The target was a DUF2267 domain-containing protein from a Planctomycetaceae bacterium.

Target sequence: MKATEIHERFAKAVGILVEEPGGIKDRLMIAFISQLSEIPVPVDLPEPFAAEFDSISFEIDSDGRRGDEGTVSKELKNISTDEASRIARRIYGLFLAMNNLQEFAVCT

Starting binder, a nanobody numbered sequentially along its chain: QVQLQESGGGLVQPGGSLRLSCAASGTTVSKTTMGWYRQAPGKERELVASIDKDGYTHYAESVEGRFTISRDNVKNTLYLQMNSLKPEDTAMYYCRDFNSLSWGQGTQVTVSS

All structures and binding outcomes here were computed predictions, and none was measured in an assay.

## Variant 1: Lys53Gln and Arg96Ile

With Lys53Gln and Arg96Ile, predicted binding suffered badly. In the starting binder, Lys53 in CDR2 formed a salt bridge with target Glu38, and Arg96 in CDR3 formed another with target Glu20. The variant could not be placed reliably on the target. Losing two charge pairs was a plausible cause, though their shares could not be separated.

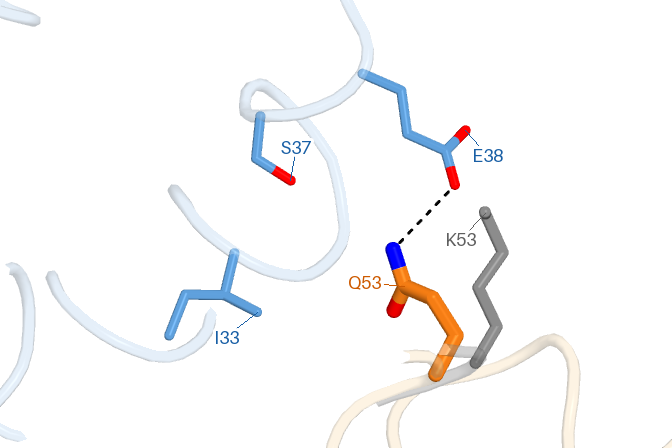
Lys53Gln beside target Ile33, Ser37 and Glu38, with the old side chain gray, the new one orange and target residues blue. These views use one predicted model apiece and draw its polar contacts as dashes; a bond that most other predictions lack is treated as absent in the text.

## Variant 2: Ser50Arg and Tyr56Ser

This variant carried Ser50Arg and Tyr56Ser in CDR2, and its predicted affinity fell far below that of the starting design. Binder Ser50 had grazed target Met29 and Ile30, while Tyr56 had rested against target Asp68. No dependable binding arrangement emerged, leaving no new contacts to interpret.

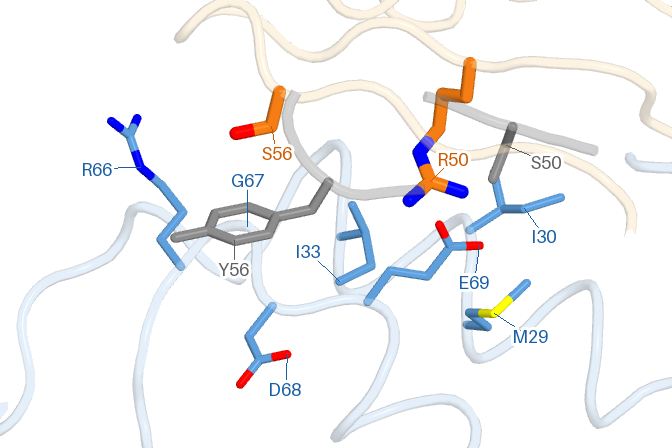
Ser50Arg and Tyr56Ser with target Met29, Ile30, Ile33 and Arg66 through Glu69.

## Variant 3: Ser100Thr

Judged against the starting design, Ser100Thr made essentially no difference to predicted binding. Neither side chain at this CDR3 position touched the target consistently, so the extra methyl group apparently had nothing to engage. The mutation was not kept.

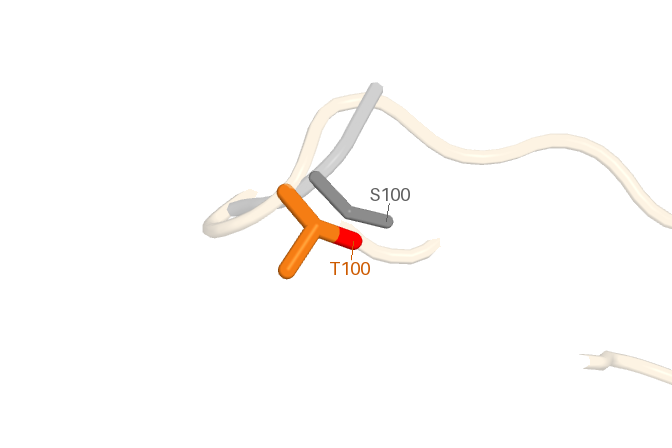
Ser100Thr, with no target residue close enough to be drawn.

## Variant 4: Tyr59Phe and Arg96Leu

When Tyr59Phe and Arg96Leu were made, modelled recognition of the target deteriorated sharply. Binder Tyr59 in CDR2 had no stable target contact, whereas Arg96 had paired with target Glu20. As in variant 1, a hydrophobic replacement for the arginine coincided with an unresolved complex. That suggested the charge mattered, although both variants carried a second mutation.

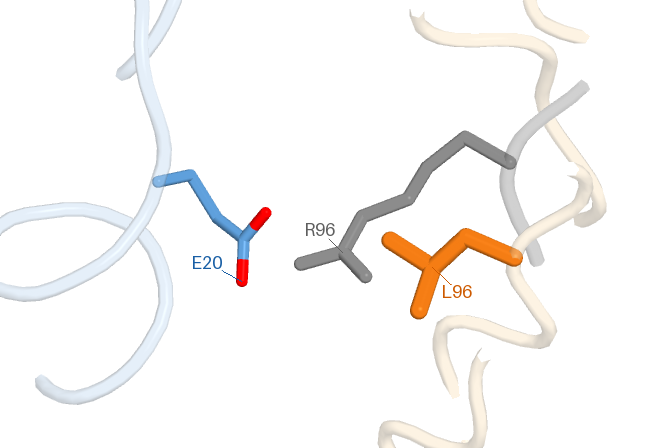
Arg96Leu beside target Glu20.

## Variant 5: Tyr56Ser

The Tyr56Ser variant was expected to bind more tightly than the starting design. Binder Tyr56 had leaned on target Asp68, and the smaller serine contacted both Asp68 and Glu69. A compact polar residue seemed to fit this acidic loop better than a ring. The result also pointed to Ser50Arg as the liability in variant 2. This became the best design so far.

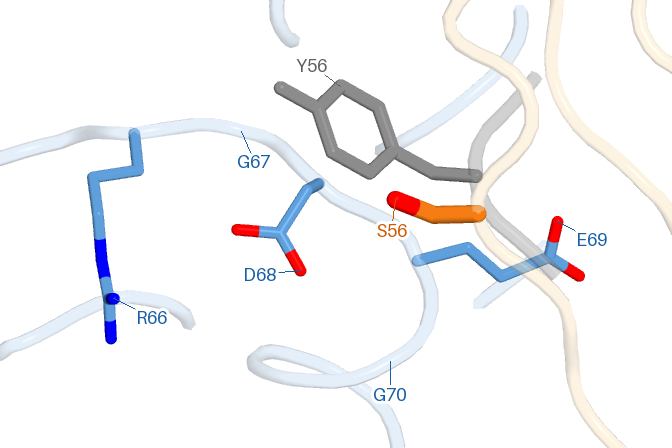
Tyr56Ser beside target Arg66 through Gly70, including Asp68 and Glu69.

## Variant 6: Thr33Tyr

With Thr33Tyr in CDR1, predicted binding improved. The binder's threonine had reached only target Ser34. Tyrosine lay against target Ile30, Ile33, Ser34 and Glu69 and hydrogen-bonded to Glu69, so its ring and hydroxyl plausibly joined a largely hydrophobic helix surface to the acidic loop.

Binder Ser56 also gained a hydrogen bond to the target's Gly70 backbone. Binder Asp52 lost its contact with target Ile33 and a backbone hydrogen bond with target Glu69, and sat near the like-charged target Asp68. Tyr33 was carried forward alongside Ser56.

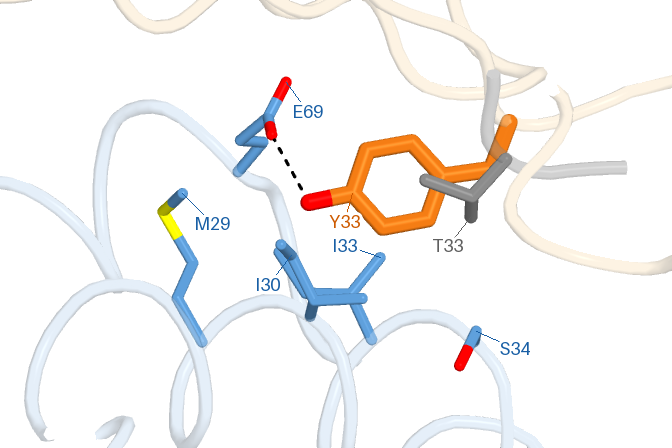
Thr33Tyr with target Met29, Ile30, Ile33, Ser34 and Glu69.

## Variant 7: Tyr33Ile and Thr57Val

This variant combined Tyr33Ile and Thr57Val, and its computed affinity was far below that of the best design so far. Binder Ile33 kept target Ile33 and Ser34 but lost Ile30 and Glu69, hydrogen bond included. Binder position 57 in CDR2 only skimmed target Glu69 and Gly70 either way. The contacts made the missing tyrosine the likelier cause, and the pair was discarded.

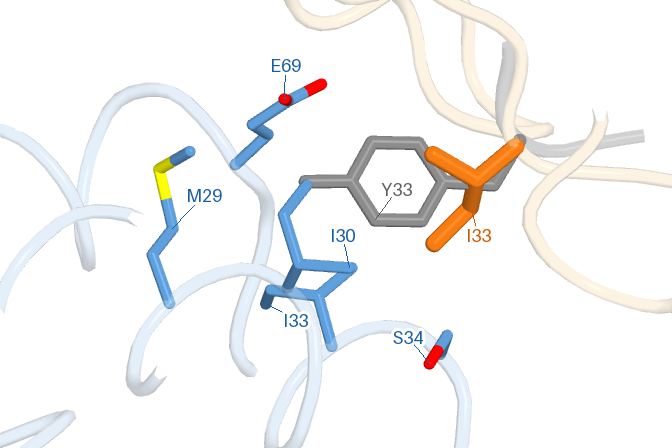
Tyr33Ile with target Met29, Ile30, Ile33, Ser34 and Glu69.

## Variant 8: Phe98Ile

Judged against the best design so far, Phe98Ile greatly diminished predicted binding. Phe98 in CDR3 had pressed against target Glu20 and Ile30, while isoleucine merely brushed target Ile30, Ser34 and Gln35. Binder framework residues Arg45 and Leu47 also lost target Pro21 and Asp26, respectively. A shorter, branched side chain apparently could not fill the ring's place, so Phe98 stayed.

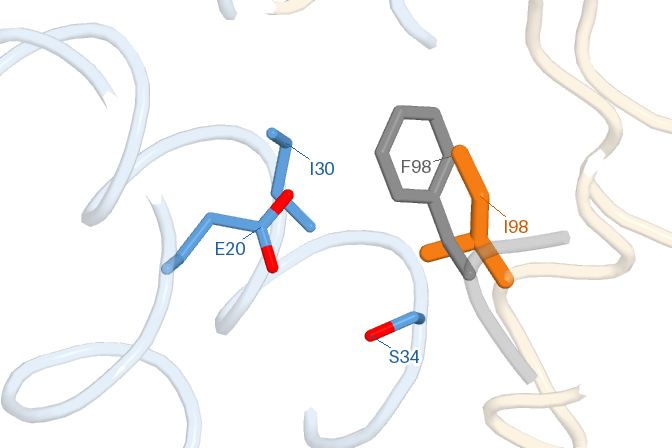
Phe98Ile beside target Glu20, Ile30 and Ser34.

## Variant 9: Lys53Gly and Ser56Thr

When Lys53Gly and Ser56Thr were made, predicted recognition deteriorated. Glycine gave up the binder's salt bridge to target Glu38. Binder Thr56 still touched target Glu69 but lacked serine's hydrogen bonds to target Asp68 and the backbone of Glu69 and Gly70. Either loss could have contributed, and neither mutation was kept.

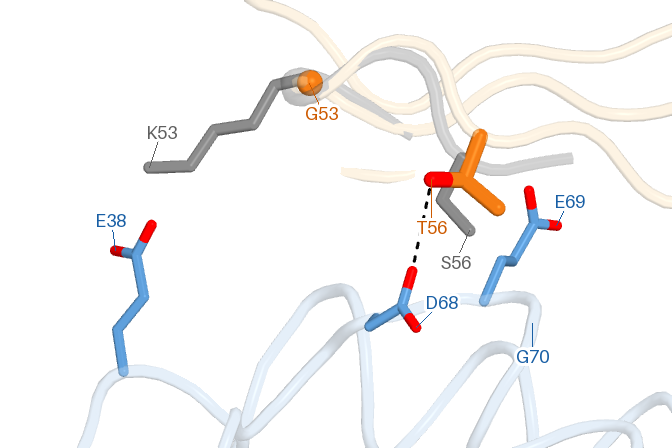
Ser56Thr and Lys53Gly with target Glu38, Asp68, Glu69 and Gly70.

## Variant 10: Ile51Thr

The Ile51Thr variant was expected to bind about as well as the best design so far. This CDR2 residue went from slight contact with target Glu69 to a backbone hydrogen bond with it. An added hydrogen bond thus brought no evident gain, and Ile51 remained.

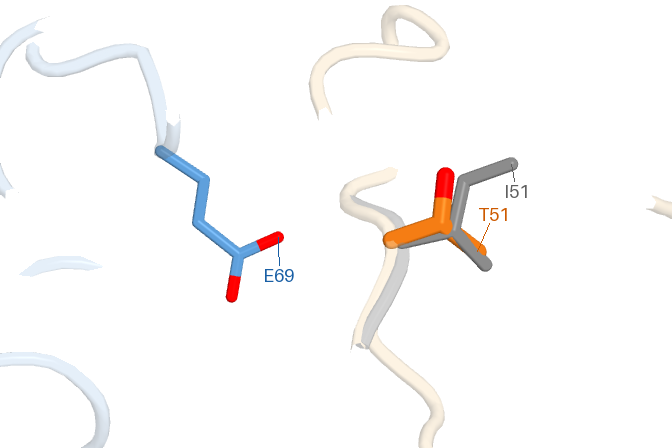
Ile51Thr beside target Glu69.

## Variant 11: Ser50Tyr

With Ser50Tyr, predicted binding suffered. Binder Ser50 had by now been hydrogen-bonding to target Glu69, whereas tyrosine settled against target Met29 and Ser73. The binder shifted, and its Tyr33 lost target Ile30 and Glu69. Together with the arginine in variant 2, this suggested little room for bulk at position 50. Serine was retained.

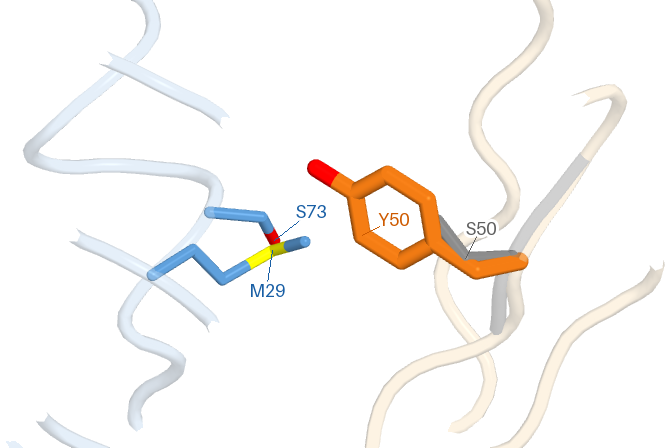
Ser50Tyr with target Met29 and Ser73, with the old binder laid onto the new pose.

## Variant 12: Thr32Ile and Leu101Trp

This variant carried Thr32Ile and Leu101Trp, and its predicted affinity rose above that of the best design so far. Binder position 32 in CDR1 made no lasting target contact before or after. In CDR3, Leu101 had hardly reached target Glu20, but tryptophan spread across target Ile16, Ile30 and Ser34. Binder Tyr59 gained a backbone hydrogen bond with target Lys77, while Ser56 lost its packing against target Glu69.

Covering two isoleucines with a broad ring was a plausible benefit, but neither mutation was tested alone. Both were carried forward.

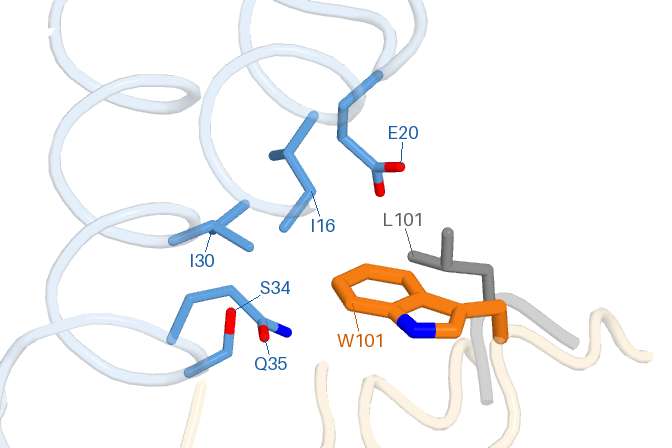
Leu101Trp with target Ile16, Glu20, Ile30, Ser34 and Gln35.

## Variant 13: Tyr33Glu

Judged against the best design so far, Tyr33Glu severely weakened predicted binding. The binder's glutamate still touched target Ile33, Ser34 and Glu69, and hydrogen-bonded to the Ser34 backbone. However, it lost target Ile30, as did binder Trp101, and put a negative charge beside target Glu69 where a hydrogen bond had been. Repulsion and poorer hydrophobic coverage probably both counted, and the mutation was dropped.

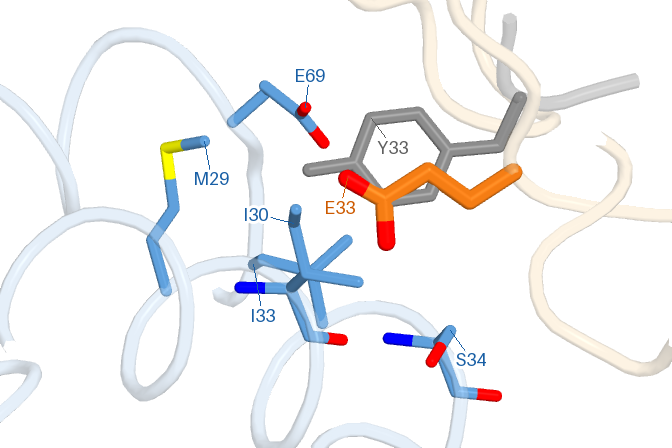
Tyr33Glu with target Met29, Ile30, Ile33, Ser34 and Glu69.

## Variant 14: Tyr33Phe and Asp52Glu

When Tyr33Phe and Asp52Glu were made, modelled recognition deteriorated. Binder Phe33 preserved the contacts with target Ile30, Ile33 and Ser34 but, lacking a hydroxyl, lost Glu69. In CDR2, Asp52 had hydrogen-bonded to the target's Glu69 backbone, while the longer glutamate lay against target Ile33 instead. Binder Ser50 and Ser56 also lost their hydrogen bonds to target Glu69 and Asp68, respectively. The hold on the acidic loop appeared to loosen through one or both mutations, and neither was kept.

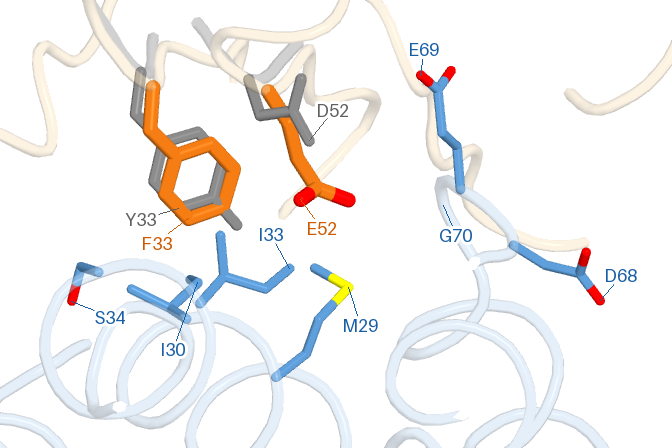
Tyr33Phe and Asp52Glu with target Met29, Ile30, Ile33, Ser34, Asp68, Glu69 and Gly70.

## Variant 15: Ser56Pro and Phe98Leu

The variant with Ser56Pro and Phe98Leu was expected to bind much less tightly than the best design so far. Binder Pro56, which cannot donate hydrogen bonds, touched target Glu69 but lost serine's bonds to target Asp68 and Gly70. Binder Leu98 gave up firm packing against target Ile30, much as isoleucine had. With two parts of the interface disturbed, the cost could not be divided, and the pair was set aside.

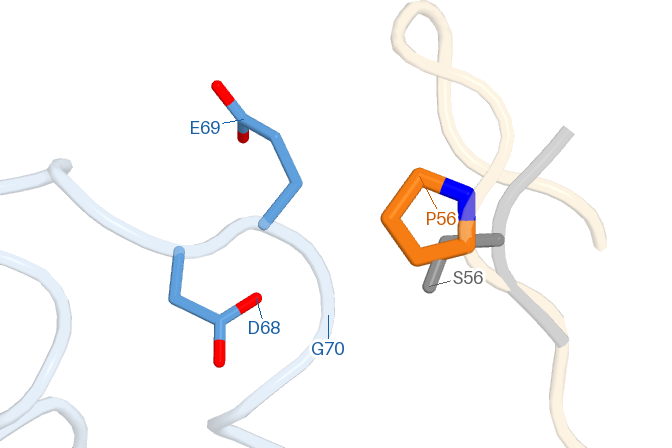
Ser56Pro beside target Asp68, Glu69 and Gly70.

## Variant 16: Ser56Thr

With Ser56Thr alone, predicted binding was essentially unaffected. The binder's threonine lost the hydrogen bond to target Asp68 but stayed against that residue and bonded to the backbone of target Glu69 and Gly70. Either small hydroxyl side chain seemed adequate. This implicated Lys53Gly in variant 9, albeit in an earlier design. Ser56 was kept.

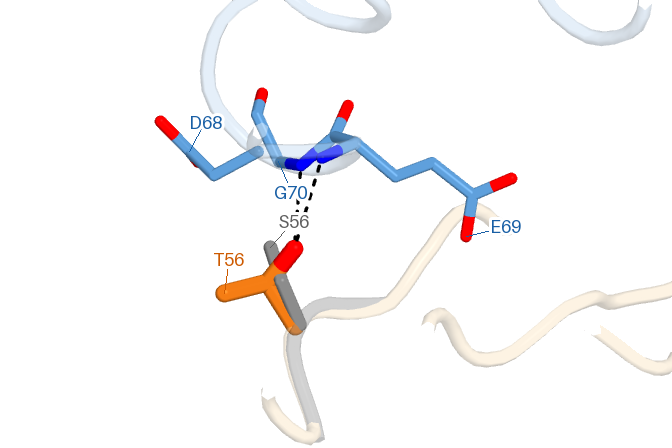
Ser56Thr beside target Asp68, Glu69 and Gly70.

## Variant 17: Tyr33Ile

This variant carried Tyr33Ile alone, and its predicted affinity dropped far below that of the best design so far. The binder's isoleucine contacted target Ile30, Ile33 and Ser34 but not Glu69. Binder Trp101 also lost target Ile30, and Tyr59 lost its bond with target Lys77. Hydrophobic contact alone evidently could not replace the tyrosine, which supported the reading of variant 7. Tyr33 stayed.

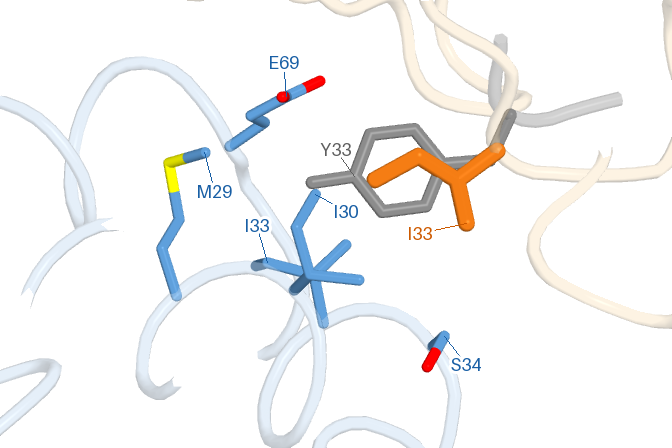
Tyr33Ile with target Met29, Ile30, Ile33, Ser34 and Glu69.

## Variant 18: Tyr33Leu and Lys53Ala

Judged against the best design so far, Tyr33Leu with Lys53Ala greatly reduced computed binding. Binder Leu33 kept target Ile30, Ile33 and Ser34 but lost Glu69, while Ala53 could not form the salt bridge to target Glu38. Binder Trp101 again slipped off target Ile30. Both mutations resembled earlier unfavorable changes, and neither was adopted.

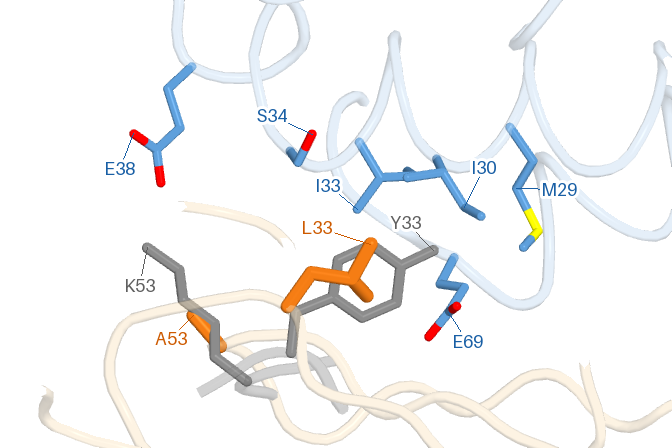
Tyr33Leu and Lys53Ala with target Met29, Ile30, Ile33, Ser34, Glu38 and Glu69.

## Variant 19: Phe98Tyr

When Phe98Tyr was made, predicted recognition deteriorated. The binder's tyrosine kept target Ile30 and added Glu20, but Trp101 lost target Ile30 and Tyr59 lost its bond with target Lys77. The ring seemed to preserve packing that isoleucine and leucine had not, while the hydroxyl may have unsettled its neighbors. Phe98 was retained.

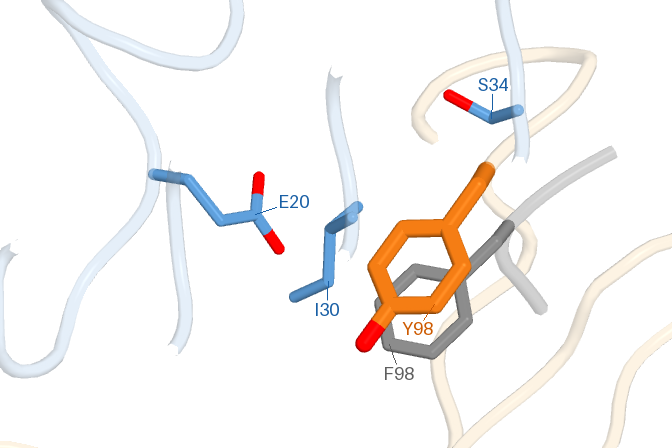
Phe98Tyr beside target Glu20, Ile30 and Ser34.

## The final design and the target's preferences

The best design overall was variant 12, which carried Thr32Ile, Thr33Tyr, Tyr56Ser and Leu101Trp. It was predicted to bind far better than the starting nanobody, with a confidently modelled interface.

Final sequence: QVQLQESGGGLVQPGGSLRLSCAASGTTVSKIYMGWYRQAPGKERELVASIDKDGSTHYAESVEGRFTISRDNVKNTLYLQMNSLKPEDTAMYYCRDFNSWSWGQGTQVTVSS

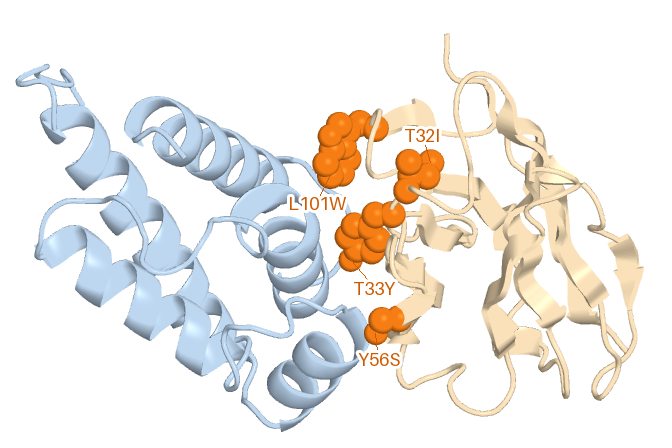
The final complex, with the target pale blue, the binder pale orange and the side chains that differ from the start as orange spheres.

The predictions favored aromatic coverage around target Ile30, supplied by binder Tyr33, Phe98 and Trp101, although the tryptophan was only tested together with Ile32. Tyrosine suited position 33 best, probably because it covered the target helix while hydrogen-bonding to Glu69. Plain phenylalanine was preferred at position 98.

At the target's loop from Asp68 to Gly70, the predictions favored compact polar partners: serine at binder position 50, serine or threonine at 56 and, less certainly, aspartate at 52. They also supported positive charges at binder positions 53 and 96, facing target Glu38 and Glu20, though neither was mutated alone. Binder Tyr37, Arg45, Leu47, His58, Glu64 and Trp103 contacted the target too, but went untested.

The changes to avoid, by these predictions, were aliphatic or acidic residues at binder position 33, aliphatic residues or an added hydroxyl at 98, bulk at 50 or 56, and loss of the positive charges facing the target's two glutamates.